Q: What is the target, and where does the binder sit?

A: It is a conserved protein from Sulfolobaceae, possibly a single domain of it. A 73-residue minibinder lays its sheet across a site made of helix, strand and loop residues. Every structure and outcome here is a computed prediction rather than a laboratory measurement.

Q: The target sequence is: MYYNKIRVIGNSSLADRIIKLLNEIGYFIVNESENLRVVVGPLSRAIKFANKPVILVTENGEYVIPVNREESGVSLIASLISDMIGGNLILTSKMAEKGVYSVQEFSWVNGLYWTNSEKVKELNKKILKSSKLTVYYDKKIILPEGYSSVEKPCSADIVVGDYDCNSLVLKPYKVVMGLKYYSTIPPEVILYSIRLTLKSIYILNDRVDVIVSPVKDRNIINISTLLGAELFTIYGDTCESMLLQYGGKILLKGVKRAFGLETCLGVVKVEKGIQ

The starting binder, our first baseline, is: MKFKYKYYNNGDIVHILVKNENGEILALVDILYKDGKIVEYDEEPSHPLTEEEKEIVKKAVELALEKVKKENQ

Binder His15 touches target Phe259, binder Leu17 touches target Glu188, and binder Leu28 nestles among target Val189, Tyr192, Ala258 and Phe259. Should I expect p.His15Leu, p.Leu17Tyr and p.Leu28Ala together to boost binding?

A: No, expect a steep decline, with no reliable placement of the binder. Shrinking its Leu28 may leave a hydrophobic gap, though any of the substitutions could contribute.

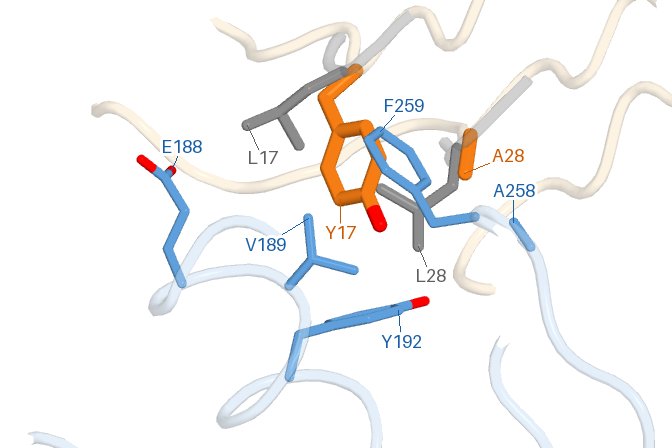
Substitutions p.Leu28Ala and p.Leu17Tyr are overlaid on the baseline pose, old side chains gray and new orange, with target residues including Glu188, Val189 and Tyr192 blue. Only one of the repeated predictions is pictured each time, with dashes for its possible hydrogen bonds; the text follows the consensus of the predictions, so the two can differ.

Q: Binder Lys19 forms a salt bridge with target Glu188, while binder Glu44 pairs with target Arg257 and hydrogen-bonds to the Ala258 backbone. Would p.Lys19Gln, p.Leu28Lys and p.Glu44Ile compromise the binder's hold?

A: Yes, likely severely. No dependable complex emerges. Removing two salt bridges and putting charge into a hydrophobic patch are both plausible causes.

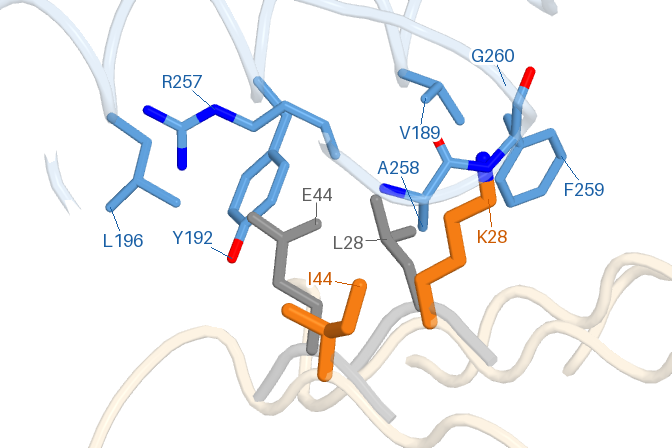
Substitutions p.Leu28Lys and p.Glu44Ile are overlaid on the baseline pose near target Val189, Tyr192 and Arg257.

Q: Binder Tyr8 rests against target Pro186 and Phe259, and binder Ile25 against target Tyr192. Is the mutant with p.Tyr8Glu and p.Ile25Met a better binder than the baseline?

A: No, it is predicted to be far poorer, and its position is uncertain. Glutamate may suit those nonpolar rings badly, but the methionine's effect cannot be separated.

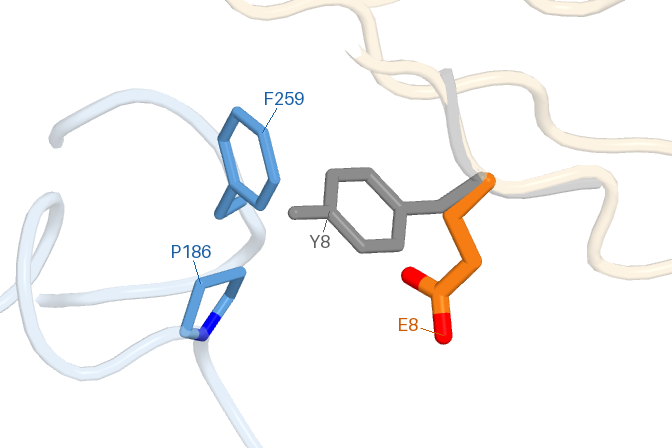
Substitution p.Tyr8Glu is overlaid on the baseline pose beside target Pro186 and Phe259.

Q: Binder Glu44, on the fourth strand, still pairs with target Arg257. Does p.Glu44Phe raise, lower or preserve binding?

A: It raises predicted binding and becomes the baseline. The ring lies against target Lys256, Arg257 and Ala258, and binder Asp42 gains a salt bridge to that lysine. Broad packing here seems worth more than the original charge pair.

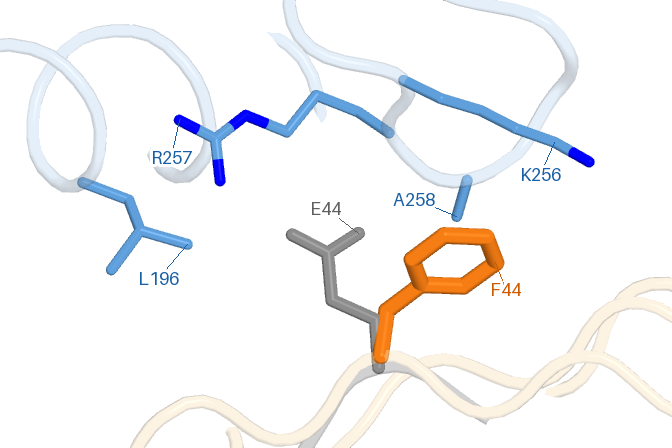
Substitution p.Glu44Phe appears with target Lys256, Arg257 and Ala258.

Q: Would p.Leu28Lys alone, replacing the third-strand leucine beside target Val189 and Tyr192, disrupt binding?

A: Yes, modelled binding is badly disrupted, leaving no credible docked arrangement. This isolates the substitution, and suggests that a charge is too costly to bury in this patch.

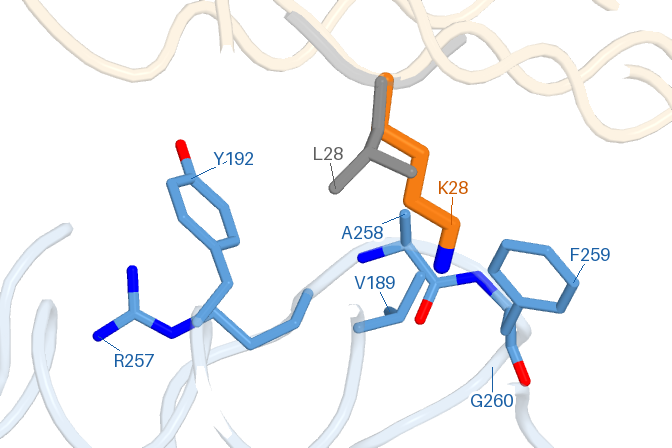
Substitution p.Leu28Lys is overlaid on the baseline pose among target Val189, Tyr192, Ala258 and Phe259.

Q: On the same strand, binder Asp30 touches target Ala258 and hydrogen-bonds to the Phe259 backbone. Could p.Asp30Ala boost binding?

A: Yes, it likely does, and it is carried forward. Alanine gives up the hydrogen bond but touches target Phe259, as binder Ile13 now does. Binder Tyr8 leaves that ring to contact target Val189 and hydrogen-bond to target Glu188. The smaller residue may let its neighbours settle differently in this background.

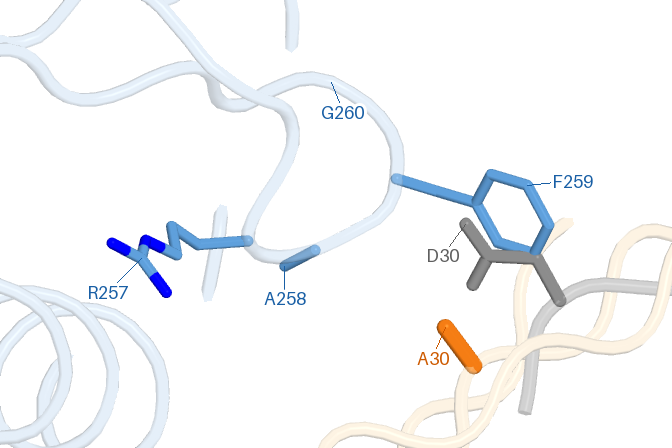
Substitution p.Asp30Ala appears beside target Ala258 and Phe259.

Q: Binder His15 now contacts target Val189, Ala258 and Phe259. Binder Asp42 pairs with target Lys256, and binder Ser46, in a loop, makes backbone hydrogen bonds to target Tyr192 and Lys199. Should I expect p.His15Asn, p.Asp42Lys and p.Ser46Asp to boost binding?

A: No, expect a large decline. Binder Asp46 gains a salt bridge to target Lys199, and binder Lys42 touches target Phe259. However, binder Asn15 only grazes the surface, and target Lys256 loses its bridges to binder positions 40 and 42. Those losses probably outweigh the gains.

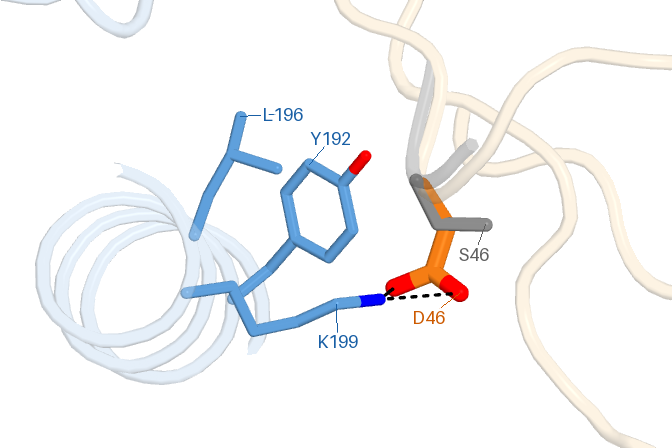
Substitution p.Ser46Asp appears with target Tyr192, Leu196 and Lys199.

Q: Binder Leu17 lies against target Glu188 and Tyr192, while binder Pro45 hardly reaches target Tyr192 and Leu196. Would p.Leu17Ile and p.Pro45Val, with p.His15Tyr, compromise the hold?

A: Yes, likely by a wide margin, with no trustworthy placement. Different branching or the loss of proline's rigidity might disturb the fit, but there are no contacts to settle the cause.

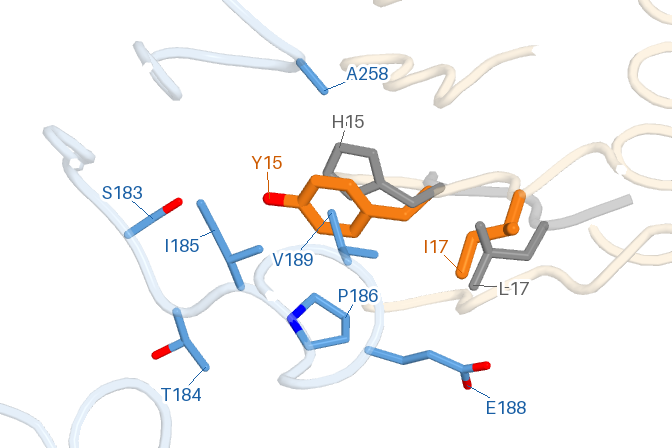
Substitutions p.His15Tyr and p.Leu17Ile appear near target Pro186, Glu188 and Val189.

Q: Binder His15 also hydrogen-bonds to target Phe259's backbone, and binder Pro48, in a loop, touches target Asp83. Is the mutant with p.His15Tyr and p.Pro48Arg better than the baseline?

A: Yes, it is predicted to bind better and takes over as baseline. Binder Tyr15 keeps that hydrogen bond and covers target Pro186 and Val189, while binder Tyr8 leaves the valine. Binder Arg48 touches target Asp83 and Gly86, with a backbone hydrogen bond to the aspartate, despite the like charge of nearby target Arg17. Either substitution could supply the gain.

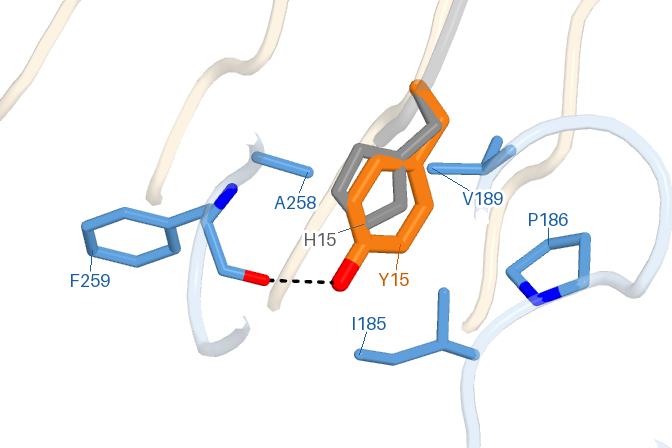
Substitution p.His15Tyr appears with target Pro186, Val189 and Phe259.

Q: Binder Asn10 has no consistent target contact, binder Ala30 touches target Phe259, and binder Asp42 pairs with target Lys256. Do p.Asn10Ser, p.Ala30Asp and p.Asp42Glu raise, lower or preserve binding?

A: They raise computed binding, and all join the baseline. Binder Ser10 still has no steady partner, while binder Asp30 recovers its hydrogen bond. Binder Glu42 keeps the salt bridge and also reaches target Phe259, so its length may help. Since removing Asp30 is favorable in an earlier baseline, its value may depend on its neighbours, or the other substitutions may mask a cost.

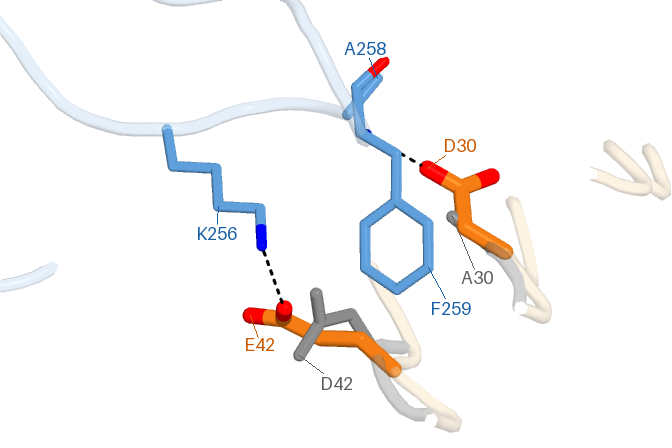
Substitutions p.Asp42Glu and p.Ala30Asp appear with target Lys256, Ala258 and Phe259.

Q: Binder Arg48 touches target Asp83 and Gly86. Would p.Arg48Asn disrupt binding?

A: No, predicted binding looks undisturbed, and the baseline keeps arginine. Asparagine adds a hydrogen bond to target Asp83's backbone and avoids the charge repulsion, but loses target Gly86. These effects may cancel.

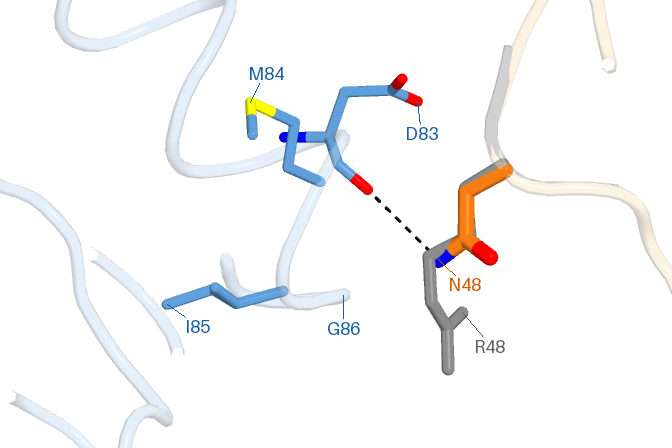
Substitution p.Arg48Asn appears beside target Asp83 and Gly86.

Q: Binder Lys6 pairs with target Glu188, and binder Phe44 covers target Lys256 through Ala258. Could p.Lys6Pro and p.Phe44Lys boost binding?

A: No, they likely reduce it sharply, and the binder finds no convincing position. Proline may distort the first strand, while lysine would face a positively charged stretch of the target.

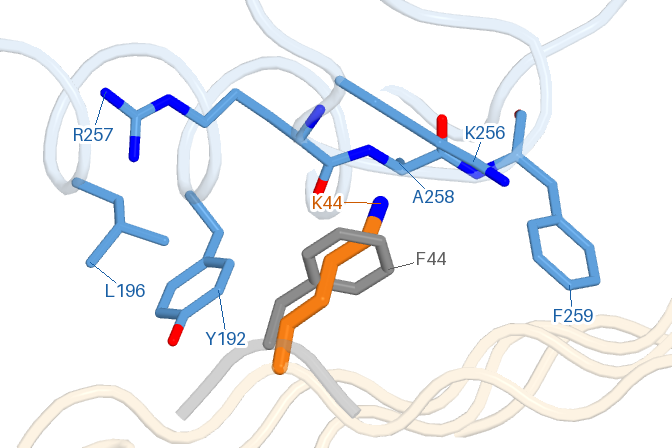
Substitution p.Phe44Lys is overlaid on the baseline pose near target Lys256, Arg257 and Ala258.

Q: With binder Lys6 bridging to target Glu188 and binder Asp30 hydrogen-bonded to target Phe259, should I expect a boost from p.Lys6Arg and p.Asp30Met?

A: No, expect a large decline. Arginine keeps the bridge and methionine touches target Ala258 and Phe259, but binder positions 15 and 30 both lose their hydrogen bonds to the target backbone. Binder Leu28 also loses target Ala258. Methionine's bulk is the likelier cause, though it is not isolated.

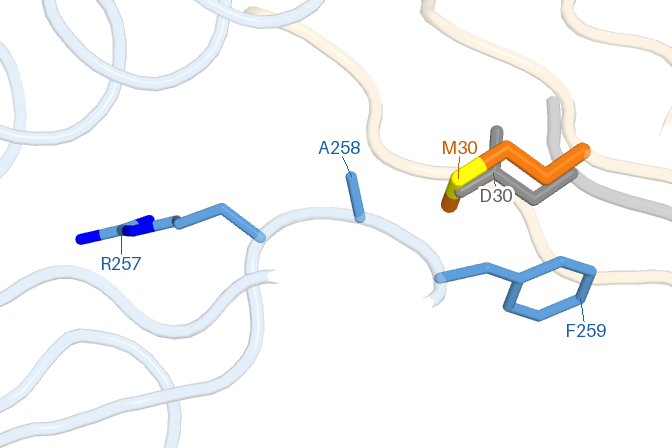
Substitution p.Asp30Met appears with target Arg257, Ala258 and Phe259.

Q: Would p.Tyr15Asn and p.Asp30Ala, replacing both partners of target Phe259's backbone, compromise the hold?

A: Yes, likely severely. Both hydrogen bonds vanish, leaving binder Asn15 on target Val189 and binder Ala30 on target Phe259. Alanine is tolerated alongside histidine or tyrosine at binder position 15, so suspicion falls on losing that ring.

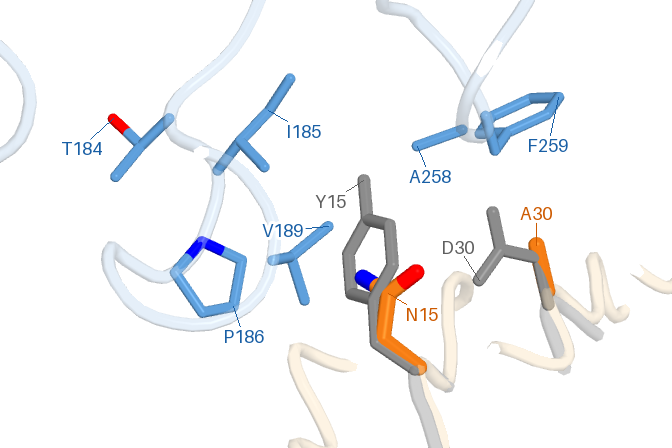
Substitutions p.Tyr15Asn and p.Asp30Ala appear with target Pro186, Val189 and Phe259.

Q: Binder Ala27 just brushes target Tyr192, and binder Glu40 touches target Phe259. Is the mutant with p.Ala27Leu and p.Glu40Leu a better binder?

A: No, it is predicted to be on par, so the baseline stays. Both leucines make much the same contacts as before. Binder Leu17 gains target Val189 while binder Glu42 loses target Phe259, perhaps an even trade.

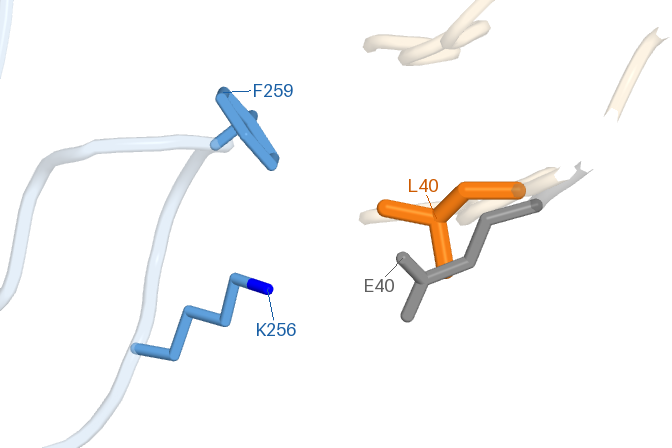
Substitution p.Glu40Leu appears beside target Lys256 and Phe259.

Q: Which design comes out best?

A: The one carrying p.Asn10Ser, p.His15Tyr, p.Asp42Glu, p.Glu44Phe and p.Pro48Arg. It is predicted to bind far better than the start, with a confidently modelled interface. Its sequence is: MKFKYKYYNSGDIVYILVKNENGEILALVDILYKDGKIVEYEEFPSHRLTEEEKEIVKKAVELALEKVKKENQ

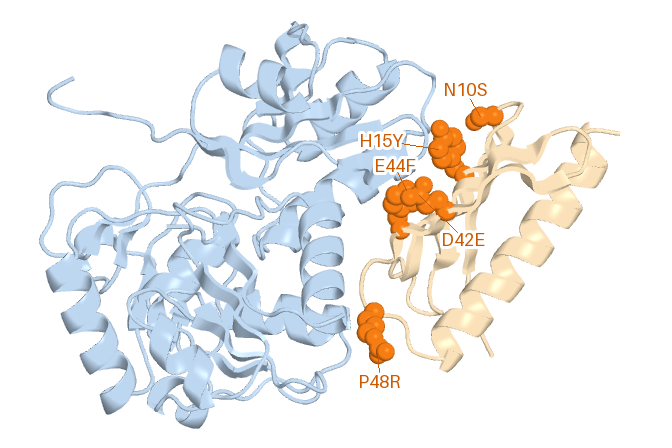
The whole final complex shows the target pale blue and the binder pale orange, with side chains that differ from the start as orange spheres.

Q: What does this target want from a binder?

A: The predictions favor a hydrophobic centre, with binder Leu28 against target Val189, Tyr192 and Ala258. They favor rings around it: binder Phe44 along target Lys256 through Ala258, and binder Tyr15 over target Pro186 and Val189, hydrogen-bonded to the Phe259 backbone. Binder position 30 suits a short residue, alanine or aspartate. The favored designs keep an acid at binder position 42 for target Lys256, and binder Lys6 and Lys19 for target Glu188, while binder position 48 accepts arginine or asparagine.

The clearest thing to avoid is lysine at binder position 28. Less certainly, because they occur only in combinations, the predictions disfavor binder Pro6, Glu8, Asn15, Met30, and lysine at 42 or 44.